# Antibody Fv variants against a DUF3263 domain-containing protein

Target, a DUF3263 domain-containing protein: MNIAEALELERMWWRLLGAKDEAIRERFGLSPVRYYQQLNAIIETPEALALDAQTVNRLRRIRGLKWS

Starting Fv, with heavy chain (HC) and light chain (LC) each numbered sequentially: VH: EVKLEESGGGLVQPGGSMKLSCVASGFTFATYDMNWVRQSPEKGLEWVAEIGMFASNYGTHYAESVKGRFTISRDDSKSSVYLQMNNLRPEDTGIYYCTRSHYGVFDYWGQGTLVTVSA VL: DIVLTQSPASLAVSLGQRATISCRASESVYADGVDFLNWFQQKPGQPPKLLIYSASNLLSGVPARFSGSGSGTDFSLNIHPMEEDDIAMYFCQQGLKYPITFGGGTKLEIK

Modelled complex:
């Protein structure tokens, strides 16, 4: 899954409320479960943080993947 | 079509226990946070508990008024969320809604199940 | 806890006129570029129904006469033109911090 495209979708979540699952399938050809598994790995990368620190830090907080 | 159907409500004495269930269909249950929200004439709408989706390691959060007495759980294989309520008090009386969320936005609610705690 | 104070508690509006409902948060609900403030409608015997999320985003299928505005601590729900179908209770809700909290509600009636 492309890092920049994934972060773009996550910035758009409030415009996609109730339609995110279909957007995931359409954009990435992934099930929602597979998408979130890959997203959890992506947000731990330096590349993702460099591209969009605000979105990555929000996602880390929500997912509980950080030492909080 | 999204559906959330609560069950298990009824009349219970103070100090008693009750387990609520909610069965979901029409969406990918595993990727939604699930919540219980109750409503009474005295207190209005009151968030009770949340259990996170699988990618959030099923993290749980509780309103202070129910901590230590209520336990939220889920079974993704059955598309179900549960609320175990112990040591019930009259102030726990109300309609209990099952609701799904992303990012703290409750976009779909069940019809609710009535819980009455009365001597 | 973030306390949400709605005003007025009750509001009567003539058909075709504007209804405005206010919600004030005891602390900011803004974070990460988003206001975590949502609006619900509830009719008797029904669960709450989401109208507006993130202060100003209209949920798909909600009539365009509903709109939301504000940021930080001060928010408004507007209904224009007022119709009979809009007679209901209205609640604001914040989703930023635990515990998740709701406003006390505003009863909207036809004058």
């Amino acid at each position: 899954m492309n890092i920049a495209e994934a972060l773009e979708l996550e910035r758009m979540w409030w415009r996609l409320l109730g339609a995110k699952d279909e957007a995931i399938r359409e954009r990435f050809g992934l099930s929602p479960v597979r998408y979130y598994q890959q997203l959890n790995a992506i947000i731990e990368t330096p590349e993702a943080l460099a591209l969009d620190a605000q979105t990555v830090n929000r996602l880390r907080r929500i997912r509980g993947l950080k030492w909080s | 079509e999204v559906k959330l159907e609560e069950s298990g409500g009824g009349l219970v004495q103070p100090g008693g226990s009750m387990k609520l269930s909610c069965v979901a269909s029409g969406f990918t249950f595993a990727t939604y946070d699930m919540n219980w929200v109750r409503q009474s004439p005295e207190k209005g709408l009151e968030w009770v508990a949340e259990i996170g989706m699988f990618a959030s390691n099923y993290g749980t959060h509780y309103a202070e008024s129910v901590k230590g007495r209520f336990t939220i759980s889920r079974d993704d294989s059955k598309s179900s969320v549960y609320l175990q309520m112990n040591n019930l008090r009259p102030e726990d009386t109300g309609i209990y809604y099952c609701t799904r969320s992303h990012y703290g936005v409750f976009d779909y609610w069940g019809q609710g199940t009535l819980v009455t705690v009365s001597a | 806890d973030i306390v949400l104070t709605q005003s007025p508690a009750s509001l009567a509006v003539s058909l075709g006129q504007r209804a405005t409902i206010s919600c004030r948060a005891s602390e900011s609900v803004y974070a990460d570029g988003v206001d975590f403030l949502n609006w619900f409608q509830q009719k008797p015997g029904q669960p709450p129904k989401l109208l507006i999320y993130s202060a100003s985003n209209l949920l798909s299928g909600v009539p365009a006469r509903f709109s939301g505005s504000g940021s930080g601590t001060d928010f408004s729900l507007n209904i224009h033109p007022m119709e009979e179908d809009d007679i209901a209770m209205y609640f604001c809700q914040q989703g930023l911090k635990y515990p998740i909290t709701f406003g006390g509600g505003t009863k909207l009636e036809i004058k």

All structures and binding outcomes described here are computed predictions, not measurements.

## CDR-L1 and the surface around target P32

The first variant changes V to I at LC position 34, where valine rests against target W14. Predicted binding is essentially unchanged, so the starting design remains the parent sequence. The isoleucine lies against target R58 instead, apparently an even exchange.

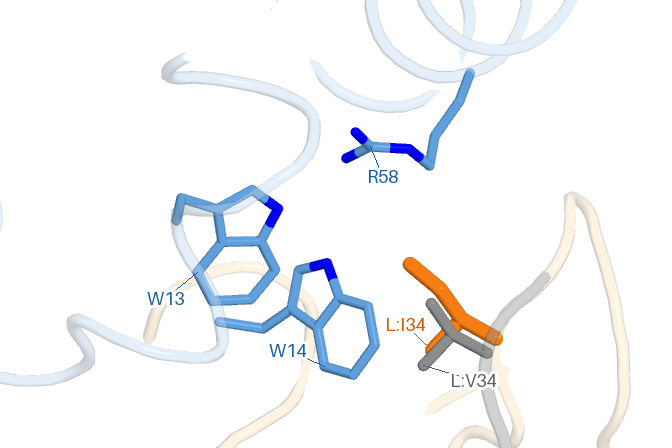
V to I at LC position 34 near target W13, W14 and R58, with the old side chain gray, the new one orange and target residues blue. In every panel, a dashed line is a polar contact in that particular model; a bond that most other predictions lack is treated as absent in the text.

Next come T to S at HC position 28, F to L at HC 54 and V to S at HC 105. The threonine hydrogen bonds to target D21 and touches P32, the phenylalanine covers target V33, Y36 and Q37, and the valine meets target L17. Predicted binding is greatly reduced. No reliable pose emerges, although the combined loss of nonpolar surface is a plausible cause.

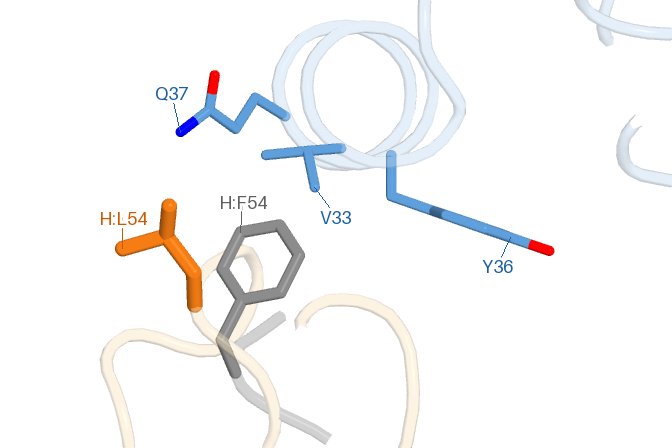
F to L at HC position 54, with target V33, Y36 and Q37.

Another variant combines T to N at HC position 28, M to Y at HC 53 and F to V at LC 36. Besides the threonine's contacts, this alters packing on target Y36 and a glancing contact with target W13. Predicted binding is again sharply reduced, and the complex is too uncertain to implicate any one mutation.

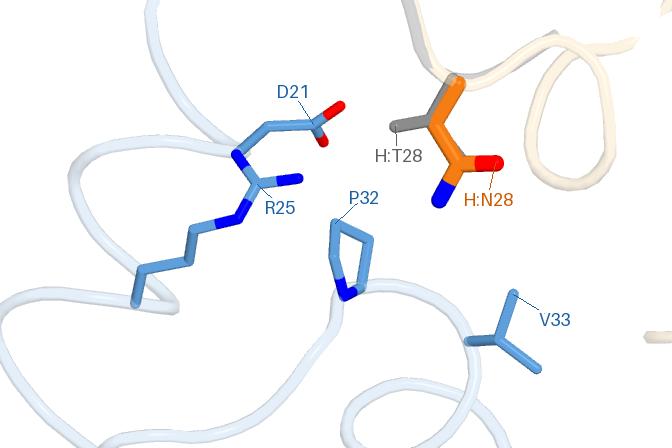
T to N at HC position 28, with target D21, R25, P32 and V33.

T to R at HC position 28 is then joined by A to L at HC 30 and G to N at LC 33, whose original residues graze target V33 and Q54, respectively. A large reduction in predicted binding follows. The bulkier side chains may crowd the interface, but there is no dependable structure to confirm this.

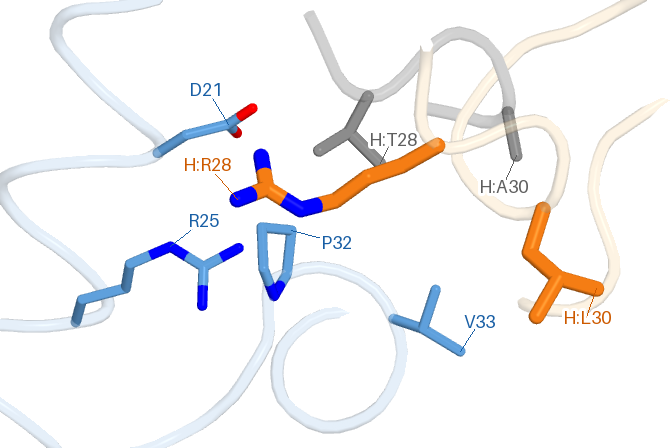
T to R at HC position 28 and A to L at HC 30, with target D21, R25, P32 and V33.

The next mutations are S to P at HC position 56, F to L at LC 36 and L to A at LC 59. The serine brushes target I62 and R63, the phenylalanine brushes target W13, and the leucine sits against target L17. Predicted binding is much reduced. The Fv cannot be placed with confidence, so contacts offer no explanation.

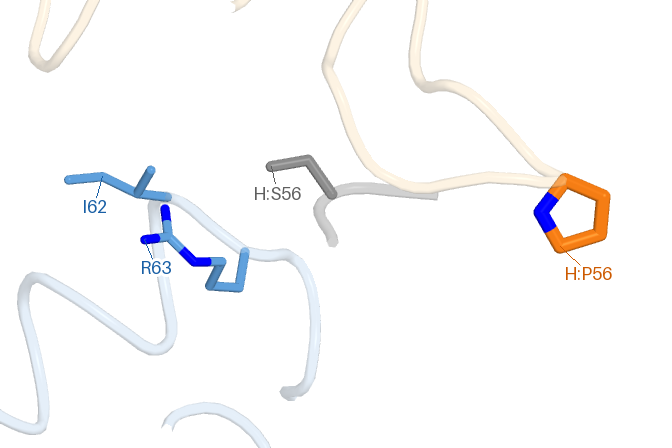
S to P at HC position 56, overlaid on the parent pose, with target I62 and R63.

T to V at HC position 31 accompanies S to A at LC 54 and I to Y at LC 100. The threonine lies against target P32, V33 and Y36, the serine skims target W13 and W14, and the isoleucine has no stable contact. Predicted binding is improved, and all three mutations enter the parent sequence. HC V31 keeps the same neighbours, LC A54 skims target W14, and LC Y100 hydrogen bonds to target K66. Either that bond or valine's better match to a nonpolar patch could contribute.

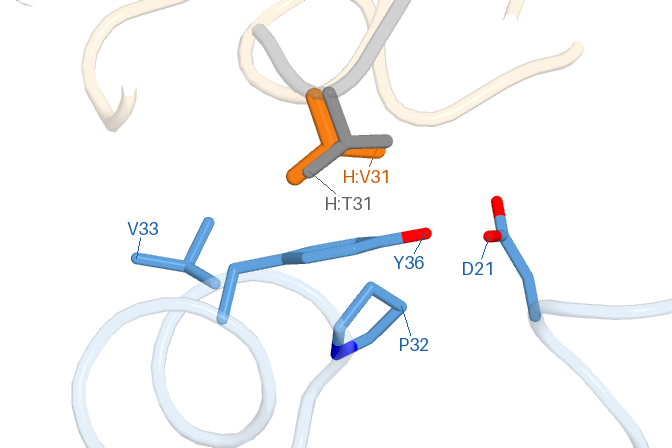
T to V at HC position 31, with target D21, P32, V33 and Y36.

V to I at LC position 34 recurs in this background, where valine still meets target W14. Predicted binding stays about the same, and valine is retained. Isoleucine reaches both target W14 and R58, suggesting that extra packing here adds little.

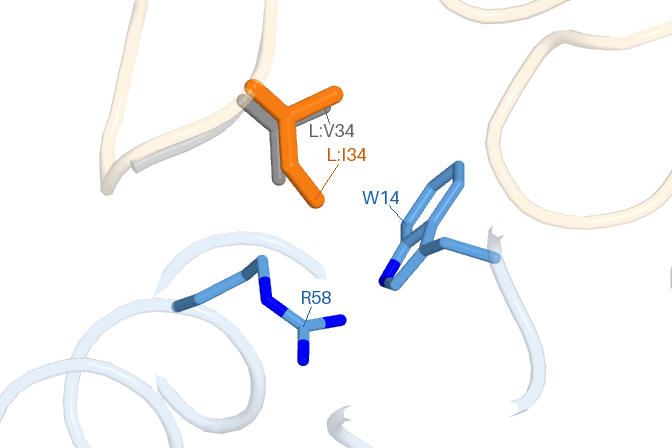
V to I at LC position 34, with target W14 and R58.

## CDR-H2 and the surface around target K66

D to K at HC position 33 comes with S to G at HC 56 and G to K at LC 33. The aspartate forms a salt bridge with target K66, the serine backbone hydrogen bonds to target W67, and the glycine grazes target Q54. Predicted binding is reduced. Neither new lysine finds a steady partner, and HC G56 only brushes target R63. HC E50, N57 and H61 also lose target K66, W67 and L65, respectively, so charge reversal beside K66 may dislodge this whole segment.

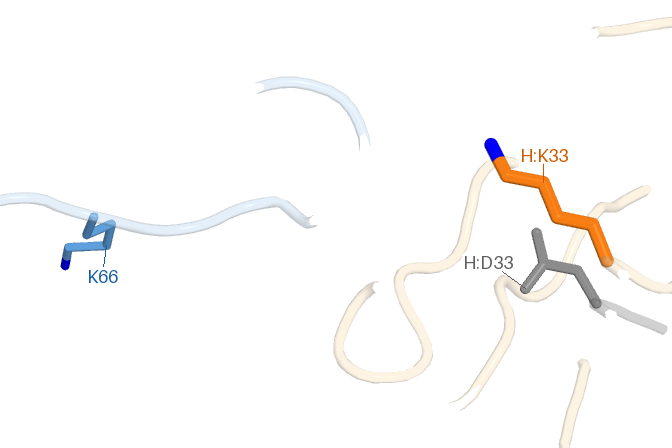
D to K at HC position 33, with target K66.

The following variant carries V to L at HC position 31, F to I at HC 54 and G to Q at HC 59. The valine and phenylalanine together cover target P32, V33, Y36 and Q37, while the glycine lightly touches target K66 and W67. Predicted binding is strongly reduced, with no trustworthy pose. Side-chain shape may matter on this patch, since the replacements at HC 31 and 54 remain hydrophobic.

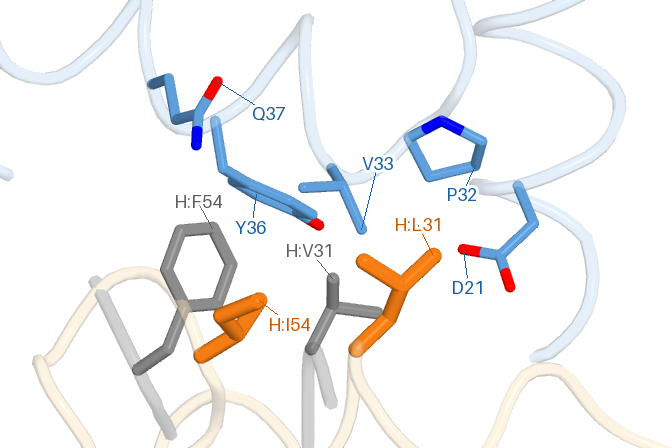
V to L at HC position 31 and F to I at HC 54, with target P32, V33, Y36 and Q37.

S to F at HC position 56, G to R at HC 59 and V to I at LC 34 replace the serine bonded to target W67, the glycine beside target K66 and the valine on target W14. Predicted binding is roughly unchanged, and the parent sequence stands. HC F56 settles on target I62 and R63, HC R59 grazes target I62, and LC I34 meets target W13 and W14. However, HC D33 and E50 lose their salt bridges to target K66, which may cancel the new packing.

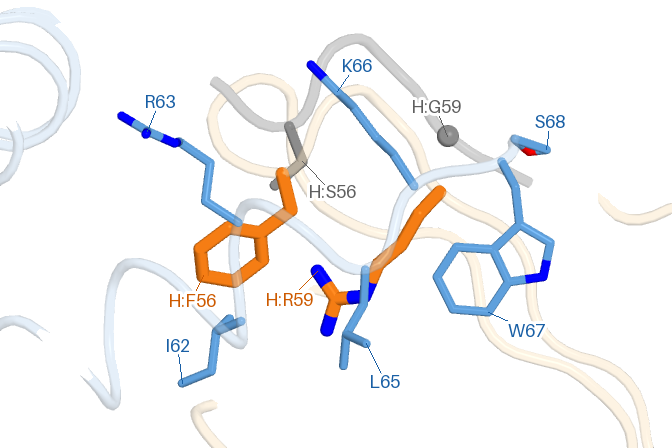
G to R at HC position 59 and S to F at HC 56, with target I62, R63, K66 and W67.

Within CDR-H2, S to N at HC position 56 joins N to D at HC 57 and Y to S at HC 58. The original serine and asparagine contact target W67, whereas the tyrosine has no lasting partner. This combination reduces predicted binding. None of the new residues engages the target steadily, and hydrogen bonds from HC A55 to target N40 and LC Y100 to target K66 disappear, perhaps because the loop shifts.

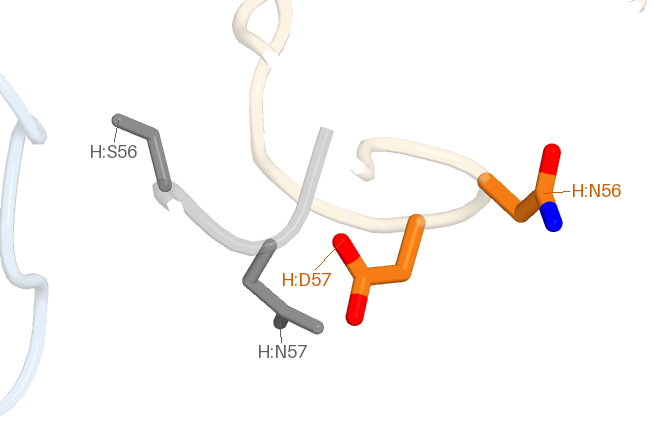
S to N at HC position 56 and N to D at HC 57, with the parent binder overlaid on the new pose.

## CDR-H3 and its neighbouring loops

A single mutation, Y to K at HC position 103, replaces a ring that lies against target W13 and I62 and hydrogen bonds to target E10. Predicted binding is reduced. Lysine keeps the packing and forms a salt bridge with target E10, but its charge sits near target R58. Repulsion may outweigh the new pairing, and HC D33, E50 and H61 also lose contacts with target L65 and K66.

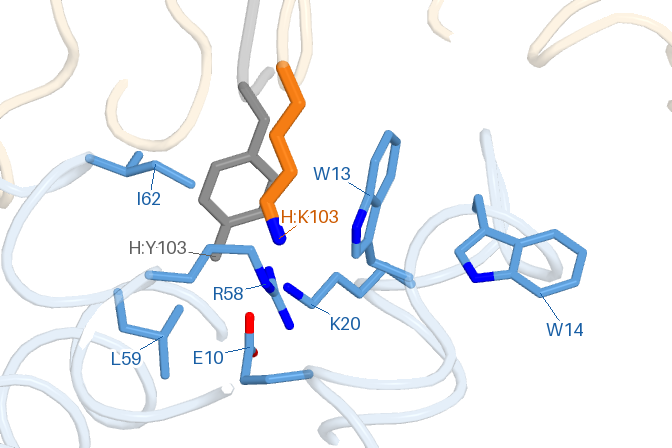
Y to K at HC position 103, with target E10, W13, R58 and I62.

Y to L at HC position 103 is combined with D to E at HC 33, the partner of target K66, and A to W at LC 31, which grazes target R61. The variant has reduced predicted binding. HC L103 retains packing but cannot bond to target E10, and HC E33 loses target K66 despite keeping its charge. LC W31 lies on target R58 and R61, LC D32 moves its salt bridge from target R61 to R58, and LC packing on target L17 and L65 is lost. The added bulk apparently cannot offset these losses.

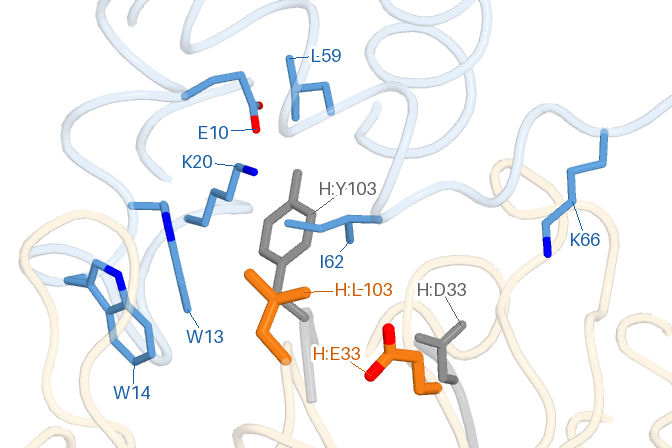
Y to L at HC position 103 and D to E at HC 33, with target E10, W13, I62 and K66.

Next are H to Q at HC position 102, F to Y at LC 36 and Y to S at LC framework position 53. The histidine touches target W13 and bonds to K20, while the phenylalanine has no steady contact. The tyrosine covers target W14 and L17 and bonds to the W14 backbone. Predicted binding improves, making this the parent sequence. New hydrogen bonds link HC Q102 to target Y36, LC Y36 to target R61 and LC N57 to the target W14 backbone. Together they may outweigh the diminished packing on target L17.

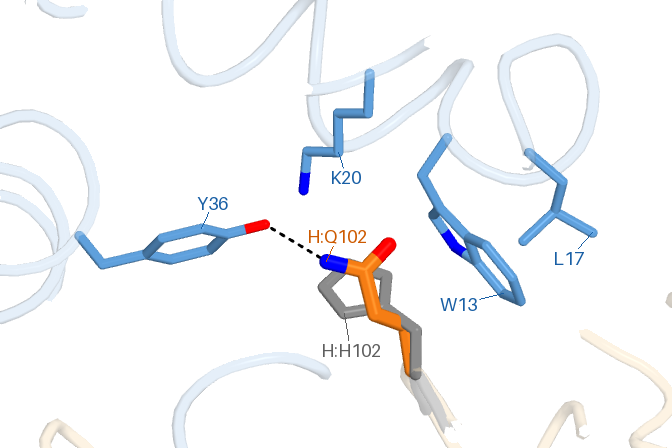
H to Q at HC position 102, with target W13, L17, K20 and Y36.

S to F at HC position 56 now appears alone, with the serine only brushing target K66 and W67. Predicted binding is improved, and the mutation is carried forward. The ring lies along target R63 and K66, probably burying their aliphatic stems, although HC Y103 loses a hydrogen bond to target K20. The accompanying mutations or the different background may have masked this benefit earlier.

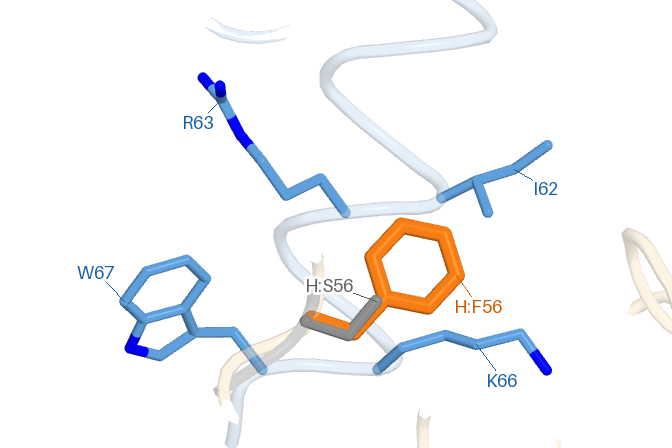
S to F at HC position 56, with target I62, R63, K66 and W67.

F to Y at HC position 54, G to K at HC 59 and Y to R at LC 98 alter the ring on target V33, Y36 and Q37, the glycine near target K66 and W67, and the ring on target L65. Predicted binding is greatly reduced. HC Y54 loses target Y36, LC R98 has no stable partner, and HC D33 releases target K66, although HC K59 bonds to the target G64 backbone. Added positive charge near target K66 and poorer packing are both plausible causes.

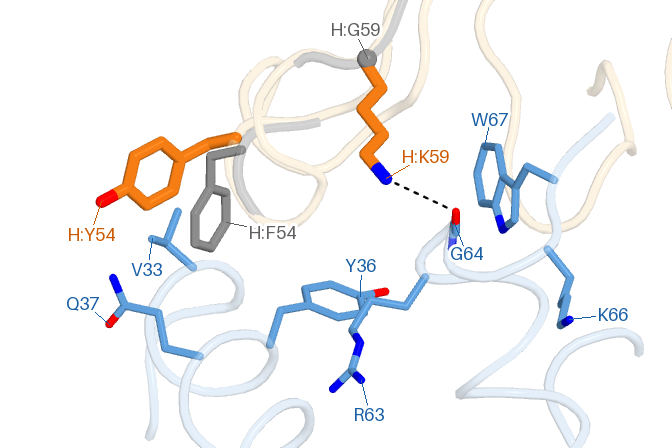
F to Y at HC position 54 and G to K at HC 59, with target V33, Y36, Q37, G64 and K66.

Another variant has M to L at HC position 53, Y to F at HC 103 and A to G at LC 54. The methionine rests on target Y36 and the alanine on target W14, while the tyrosine bonds to target E10 amid W13, L59 and I62. The reduction in predicted binding is large. HC F103 keeps only target W13 and I62, LC G54 scarcely reaches target W14, and HC L53, F54 and Q102 all lack contact with target Y36. Uncovering that ring likely compounds the missing hydroxyl.

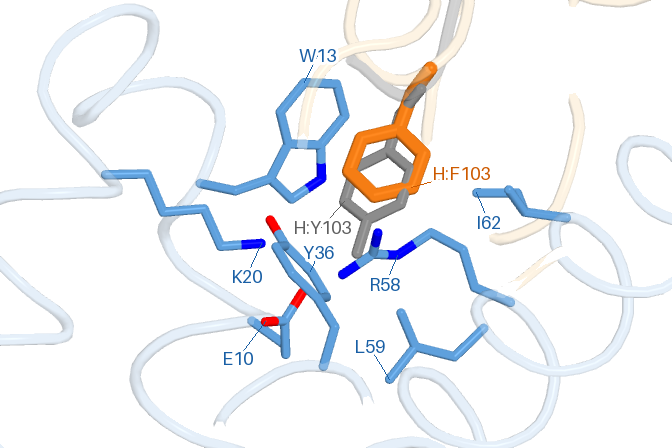
Y to F at HC position 103, with target E10, W13, Y36, L59 and I62.

Y to M at HC position 103 replaces the same tyrosine, alongside D to L at LC 32 and G to R at LC 33. The aspartate touches target R58 and pairs with R61, and the glycine skims target Q54. Predicted binding is reduced. HC M103 still meets target W13 and I62, LC L32 meets target R58, and LC R33 merely skims target Q54. Losing the polar links to target E10 and R61 is the likely cost.

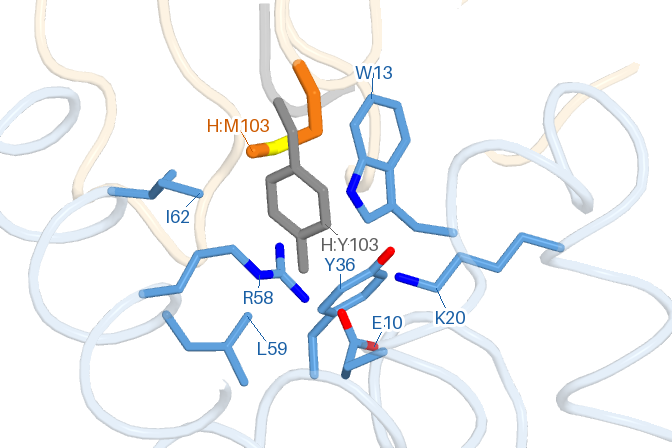
Y to M at HC position 103, with target E10, W13, L59 and I62.

## The whole interface

The best design, with greatly improved predicted binding over the start and a confidently modelled interface, is: VH: EVKLEESGGGLVQPGGSMKLSCVASGFTFAVYDMNWVRQSPEKGLEWVAEIGMFAFNYGTHYAESVKGRFTISRDDSKSSVYLQMNNLRPEDTGIYYCTRSQYGVFDYWGQGTLVTVSA VL: DIVLTQSPASLAVSLGQRATISCRASESVYADGVDYLNWFQQKPGQPPKLLISAASNLLSGVPARFSGSGSGTDFSLNIHPMEEDDIAMYFCQQGLKYPYTFGGGTKLEIK

It carries HC V31, F56 and Q102, and LC Y36, S53, A54 and Y100. Only the benefit of HC F56 is shown in isolation.

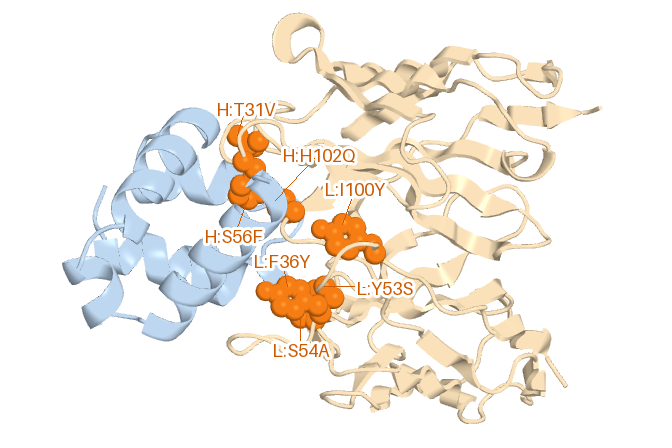
The final complex, with the target pale blue, the binder pale orange and side chains that differ from the start as orange spheres.

The predictions favor close nonpolar packing by HC V31, M53 and F54 on the patch around target V33 and Y36, flanked by hydrogen bonds from HC T28 to target R25 and HC Q102 to target Y36. At HC 103 they favor tyrosine, whose ring meets target W13, L59 and I62 while its hydroxyl can reach E10. Compact residues suffice nearby, with HC V105 on target W13 and L17, and LC S53 and A54 at target W14.

The target's basic stretch is best matched by acids and aromatics. HC D33, HC E50 and LC Y100 hold target K66, LC D32 and Y36 hold target R61, and HC F56 and LC Y98 cover target R63 and L65, respectively.

The predictions disfavor added positive charge near that stretch, removal of its acidic partners, replacement of HC Y103, and reshaping of the residues around target P32 and Y36, though most of this evidence comes from combined mutations.